Changing a nanobody against an acyl carrier protein

The target, acyl carrier protein from Methylococcaceae: MDKNTVIAQLAAHLQHSAPEQTGELTPDTPLLDDWFAHSMEVIQMVLFLEQRFGIKLGDADISADNFETLDALSDFVLAKLAG

The starting binder, a nanobody of 125 residues: QVQLQESGGGLVQAGGSLRLSCAASGGTSGIPIMGWFRQAPGKEREFVAASSVRGDLTYYADSVRGRFTISRDNAKNTVYLEMNSLKPEDTAVYYCAALRIYRGPSGRKELSFFWGQGTQVTVSS

This is the structural model for those sequences.
Amino acid sequence: MDKNTVIAQLAAHLQHSAPEQTGELTPDTPLLDDWFAHSMEVIQMVLFLEQRFGIKLGDADISADNFETLDALSDFVLAKLAG
Amino acid sequence: QVQLQESGGGLVQAGGSLRLSCAASGGTSGIPIMGWFRQAPGKEREFVAASSVRGDLTYYADSVRGRFTISRDNAKNTVYLEMNSLKPEDTAVYYCAALRIYRGPSGRKELSFFWGQGTQVTVSS
Repeated sequence: MDKNTVIAQLAAHLQHSAPEQTGELTPDTPLLDDWFAHSMEVIQMVLFLEQRFGIKLGDADISADNFETLDALSDFVLAKLAG
Repeated sequence: QVQLQESGGGLVQAGGSLRLSCAASGGTSGIPIMGWFRQAPGKEREFVAASSVRGDLTYYADSVRGRFTISRDNAKNTVYLEMNSLKPEDTAVYYCAALRIYRGPSGRKELSFFWGQGTQVTVSS
């Protein structure tokens, strides 16, 4: 699965789970200021990642470094899929 | 800092039930998300269930959906996990967790998980 496909799936999920957000969503958009600012979106993303990609997240995986942008989050997903 | 204290673990036969409790203290009231993770011997800690601050939104891992129920009492800053139809594979240390989003010194938002000490749940066959 390529990175652009992962990014597209993550973006679609965020737009569905946070419909009140109307800003542009690009691979570099800072997610923690807007898209993950409204509480449950982080956990919804964790569940989506586990269900869509068949990966398991531990406590260290749920971090600002991994969740700060779609670029970072997609790299994390690809790394988990390869491992 | 937020501090979490679990209780209610123990030994139960398969098919049985347990109720876990976790009280939060020392932090900001209205922690947006509280929930439970678990760690079986030799495995990574995995997500079990989480509840929003209002308790109206709940999330469950597929392995516990339909058997476990999470709830919150915000007046007591306490989250509960009712575990029914327990199976030997549910045997683990169960950790209470709180997810906080806050603005760090650099001005960027940060994620923090706050963890309890864990409570052992053992399900015998």

The site on the target includes a largely nonpolar helical stretch from S39 to L47, a loop bearing L32 and D33, and a segment from L57 to E68 that mixes nonpolar and acidic residues. The binder meets it with all three CDR loops and part of its framework. Residues are numbered sequentially along each chain, without an antibody numbering scheme. Every structure here is predicted, and every outcome comes from a computed rating of the interface, with no experiment to confirm it. Each candidate is made from the best design so far and compared with it.

Q: The binder's P32, in CDR1, rests against the target's S39. What does P32->A do?

A: The candidate is superior by the score, and A32 is carried forward. Alanine only grazes S39, but the binder's framework contacts shift. Its R45 gains a salt bridge to the target's E50 and a hydrogen bond to the L57 backbone. Its E44 now touches the target's K56, giving up a salt bridge to K80 and an unfavorable approach to D61, while the binder's F37 leaves the target's I62. Removing the rigid proline may let the binder settle differently.

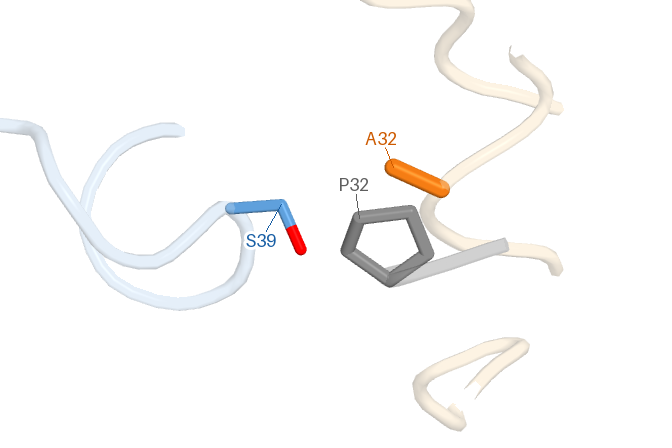
P32->A near the target's S39, with the old side chain in gray, the new one in orange and target residues in blue. Each close-up shows one of several predicted models, with close polar atoms joined by dashes; a bond that most other predictions lack is treated as absent in the text.

Q: In CDR3, the binder's L111 lies against the target's S63, A64 and F67. How does L111->I fare?

A: It is inferior by the score, so leucine stays. Isoleucine keeps those contacts and adds the target's I62, while the binder's F113 loses the target's D59. Isoleucine branches closer to the backbone, which may fit this spot less well.

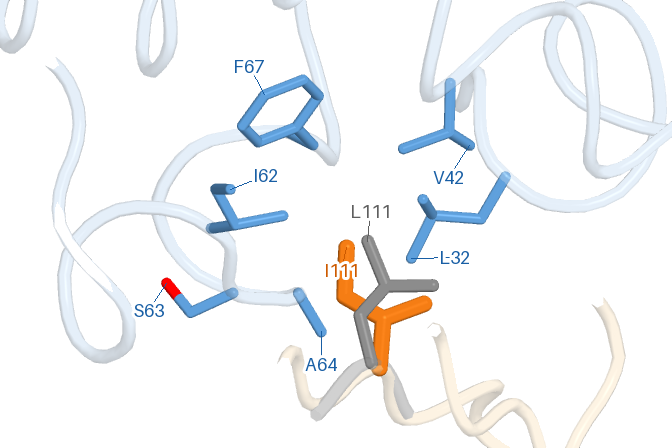
L111->I with the target's L32, V42, I62, S63, A64 and F67.

Q: The binder's F113, also in CDR3, touches the target's D59 and I62. What comes of F113->M?

A: The change is expected to hurt and is dropped. Methionine reaches the same two residues, though the binder's E44 loses the target's K56. A flexible chain probably covers this surface less well than a flat ring.

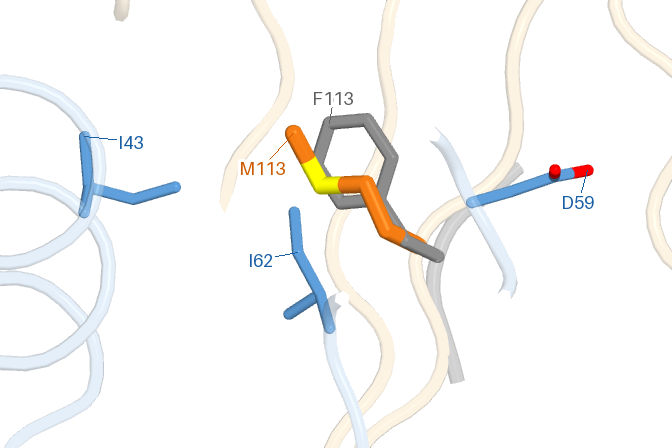
F113->M beside the target's I43, D59 and I62.

Q: The binder's K109, in CDR3, leans on the target's L32 and hydrogen bonds to its backbone. What about K109->E?

A: This candidate is far inferior, and the prediction finds no reliable placement for it. Glutamate cannot donate that hydrogen bond, and it would likely bring negative charge close to the target's D33.

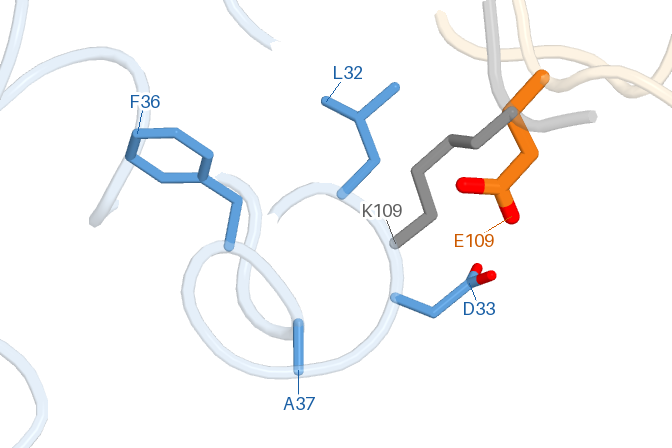
K109->E laid onto the earlier design's pose, with the target's L32, D33, F36 and A37.

Q: How does F113->L work out, where the binder's ring meets the target's D59 and I62?

A: It is expected to hurt badly, and no trustworthy complex emerges. Leucine is nonpolar too, so the likely problem is its shorter, branched shape.

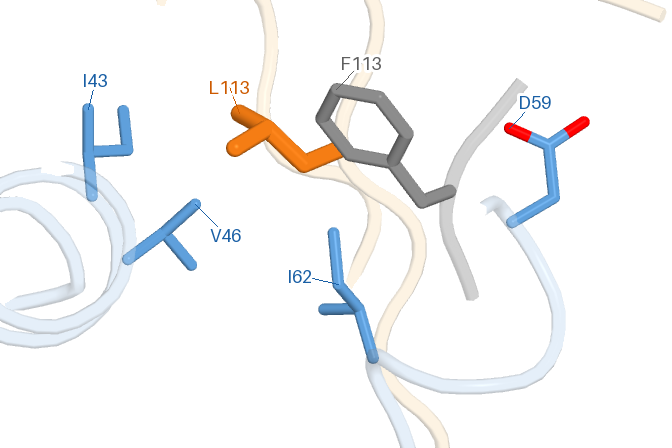
F113->L among the target's I43, V46, D59 and I62.

Q: What happens with K109->F, replacing the binder's lysine that touches the target's L32 and bonds to its backbone?

A: By the score it is far inferior, with the binder's position left uncertain. Phenylalanine offers nonpolar surface but neither a charge nor a hydrogen bond donor, suggesting that this loop of the target needs a polar partner.

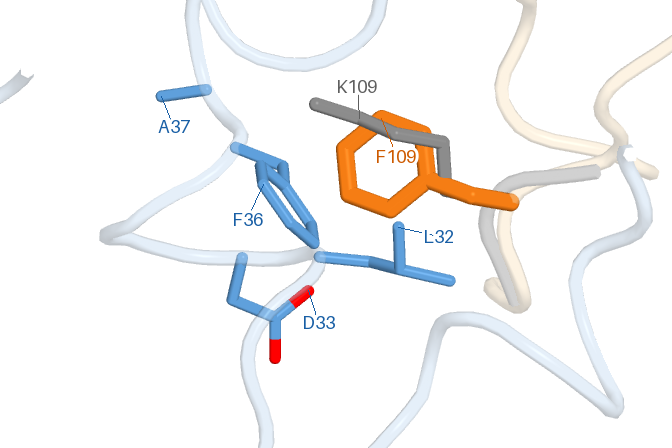
K109->F near the target's L32, D33, F36 and A37.

Q: The binder's R108, in CDR3, forms salt bridges with the target's D65 and E68, touches A64 and hydrogen bonds to its backbone. What is the effect of R108->K?

A: The change is expected to hurt greatly, and the complex cannot be modelled with confidence. Lysine preserves the charge, but arginine's longer reach and broad, flat tip are probably needed to engage several partners at once.

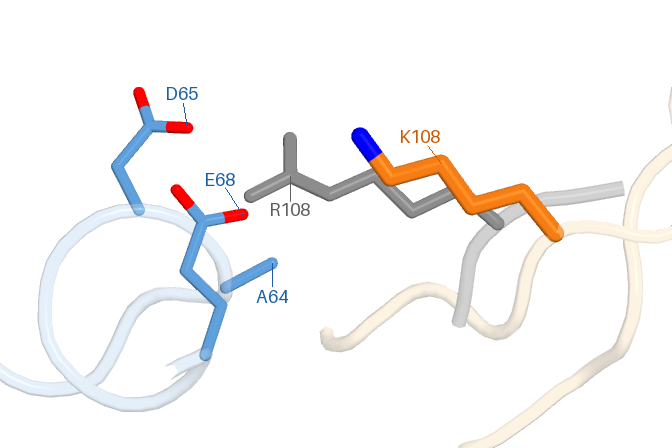
R108->K with the target's A64, D65 and E68.

Q: The binder's G55, in CDR2, has no consistent contact with the target. What does G55->D bring?

A: It is expected to help, and D55 joins A32 in the best design so far. Aspartate makes no consistent contact either. Elsewhere, the binder's F37, F47 and L99 gain contacts with the target's I43, M40 and S39, respectively. The binder's F113 and W115 lose the target's D59, and its E44 loses the target's K56. The benefit seems indirect, perhaps through the shape of CDR2, and the contacts do not establish its cause.

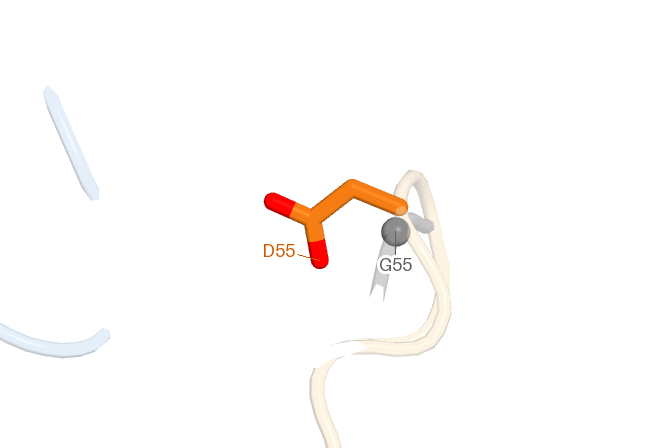
G55->D, with no target residue close enough to be drawn.

Q: The binder's L111 now touches the target's V42, S63, A64 and F67. How does L111->I compare in this setting?

A: It is inferior by the score, and leucine is retained. Isoleucine picks up the target's I62 but loses V42 and A64. Both comparisons suggest that the shape of this side chain matters, even at equal size.

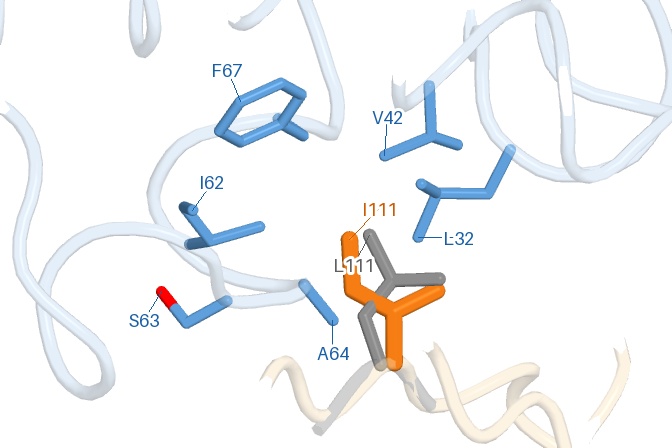
L111->I amid the target's L32, V42, I62, S63, A64 and F67.

Q: The binder's F113 now sits against the target's I43 and I62. What follows from F113->Y?

A: The candidate is far inferior and has no dependable predicted arrangement. Tyrosine keeps the ring but adds a hydroxyl, which may be crowded or lack a polar partner beside two isoleucines.

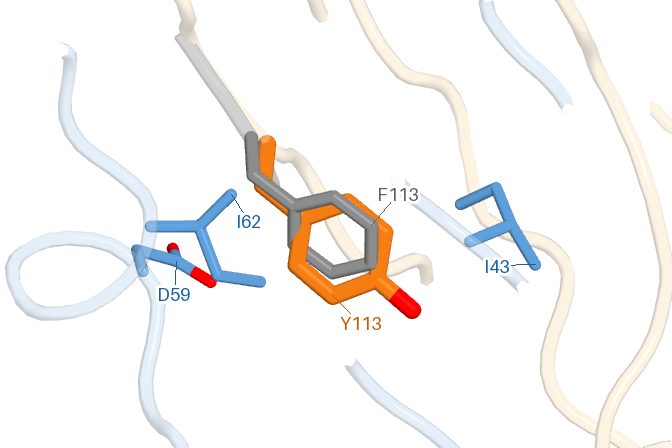
F113->Y next to the target's I43, D59 and I62.

Q: With D55 in the binder, its R108 still pairs with the target's D65 and E68. What does R108->K do here?

A: It is expected to hurt severely. K108 holds no lasting contact with the target, and the binder's R45 loses its hydrogen bond to the target's L57 backbone. A new salt bridge from the binder's K109 to the target's D33 does not compensate. Positive charge alone appears insufficient at position 108.

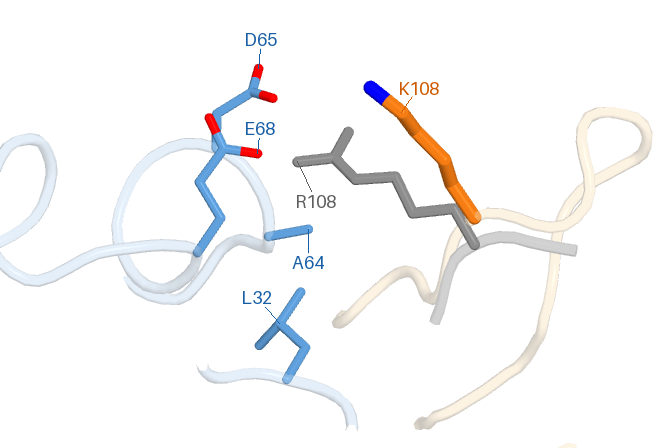
R108->K with the target's L32, A64, D65 and E68.

Q: The binder's K109 still contacts the target's L32 and hydrogen bonds to its backbone. How does K109->N turn out?

A: By the score it is inferior, so lysine stays. Asparagine hydrogen bonds to the target's D33 instead, while the binder's R108 and L111 gain contact with the target's L32. Being able to donate a hydrogen bond may explain why it costs less than glutamate or phenylalanine did, although it lacks lysine's length and charge.

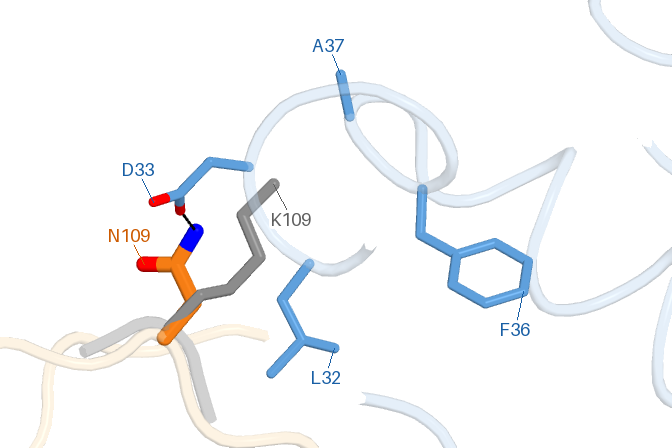
K109->N beside the target's L32, D33, F36 and A37.

Q: The binder's I101, in CDR3, rests on the target's S39. What is the result of I101->M?

A: The candidate is superior by the score, and M101 is kept along with A32 and D55. Methionine holds on to the target's S39 and also reaches H38, and the binder's L111 gains contact with the target's L32. The longer, unbranched chain likely follows the start of the target's helix more closely.

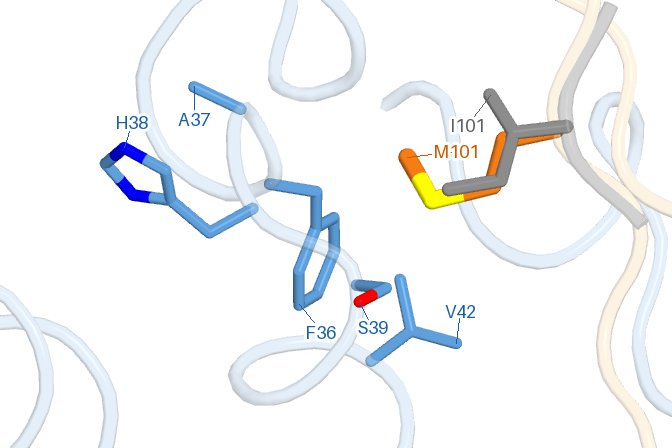
I101->M with the target's F36, A37, H38, S39 and V42.

Q: In CDR3, the binder's S112 just brushes the target's I62. What about S112->A?

A: The score is essentially unchanged, and serine remains. Alanine makes the same marginal contact, so the hydroxyl seems to contribute little.

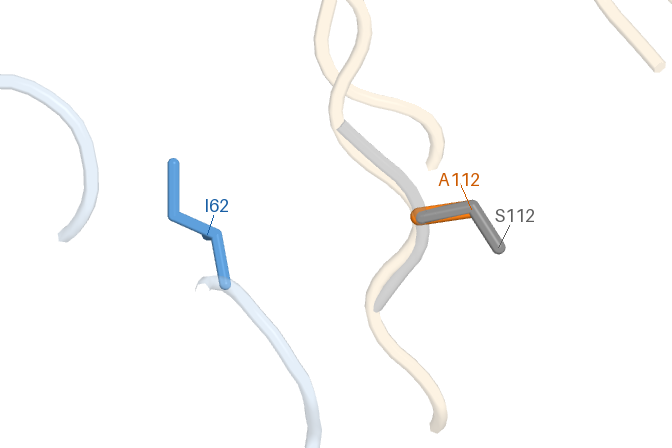
S112->A near the target's I62.

Q: With M101 in the binder, its F113 still meets the target's I43 and I62. How does F113->M fare now?

A: It is expected to hurt and is set aside. Methionine touches both isoleucines, but the binder's F47 loses the target's I43, and its W115 loses both the target's G58 and a hydrogen bond to the L57 backbone. The phenyl ring may help hold these framework contacts in place.

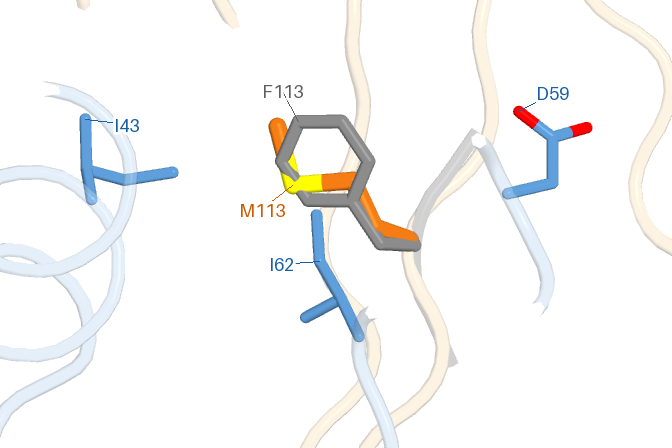
F113->M with the target's I43, D59 and I62.

Q: The binder's S52, in CDR2, makes only glancing contact with the target's S39. What does S52->K do?

A: The candidate is far inferior by the score. Lysine also just skims S39, and the binder's K109 gains a hydrogen bond to the target's A37 backbone. These contacts do not explain the drop, though a long, charged side chain may be hard to accommodate here.

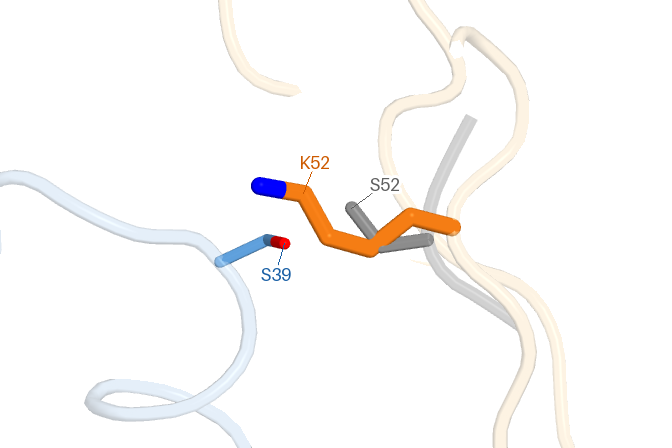
S52->K near the target's S39.

Q: The binder's L111 now nestles among the target's L32, V42, S63, A64 and F67. What comes of L111->G?

A: It is expected to hurt greatly, and no convincing placement is found. Glycine removes the side chain altogether, probably leaving a nonpolar hollow empty and making CDR3 more flexible.

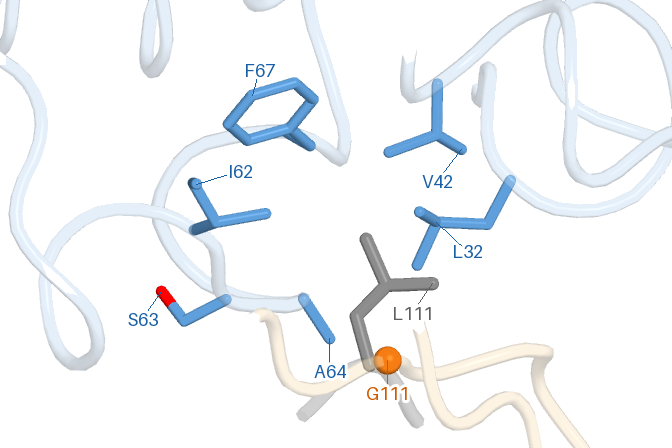
L111->G laid onto the earlier design's pose, with the target's L32, V42, I62, S63, A64 and F67.

The best design overall carries P32->A, G55->D and I101->M. It is far superior to the starting binder by the score, and its interface is predicted with confidence.

Its sequence: QVQLQESGGGLVQAGGSLRLSCAASGGTSGIAIMGWFRQAPGKEREFVAASSVRDDLTYYADSVRGRFTISRDNAKNTVYLEMNSLKPEDTAVYYCAALRMYRGPSGRKELSFFWGQGTQVTVSS

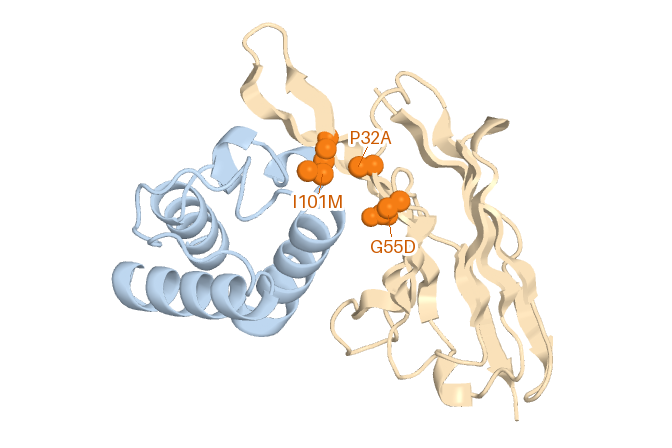
The whole final complex, with the target in pale blue, the binder in pale orange and the side chains that differ from the start as orange spheres.

For this target, the predictions favor a closely fitted nonpolar center with positive side chains around it. In the binder's CDR3, they favor leucine at 111 against the target's L32, V42, A64 and F67, phenylalanine at 113 against I43 and I62, and methionine at 101 along H38 and S39. The binder's I33, F37, F47, Y59 and L99 cover the target's helix from S39 to L47, though none of them was varied.

Around that center, they favor the binder's R108 for the target's D65 and E68, and its K109 for the backbone of the target's L32 and F36. Also untested but present in the model are salt bridges from the binder's R103 to the target's D33 and from its R45 to the target's E50, plus backbone contacts from the binder's W115 to the target's L57 and D59. Alanine at binder position 32 and aspartate at 55 are favored, apparently for indirect reasons, while 112 accepts serine or alanine.

In the binder, the predictions argue against lysine at 52 or 108, glutamate, phenylalanine or asparagine at 109, isoleucine or glycine at 111, and methionine, leucine or tyrosine at 113. At 108, 111 and 113, even close chemical relatives are expected to hurt, so matching shape appears to matter along with matching charge and polarity.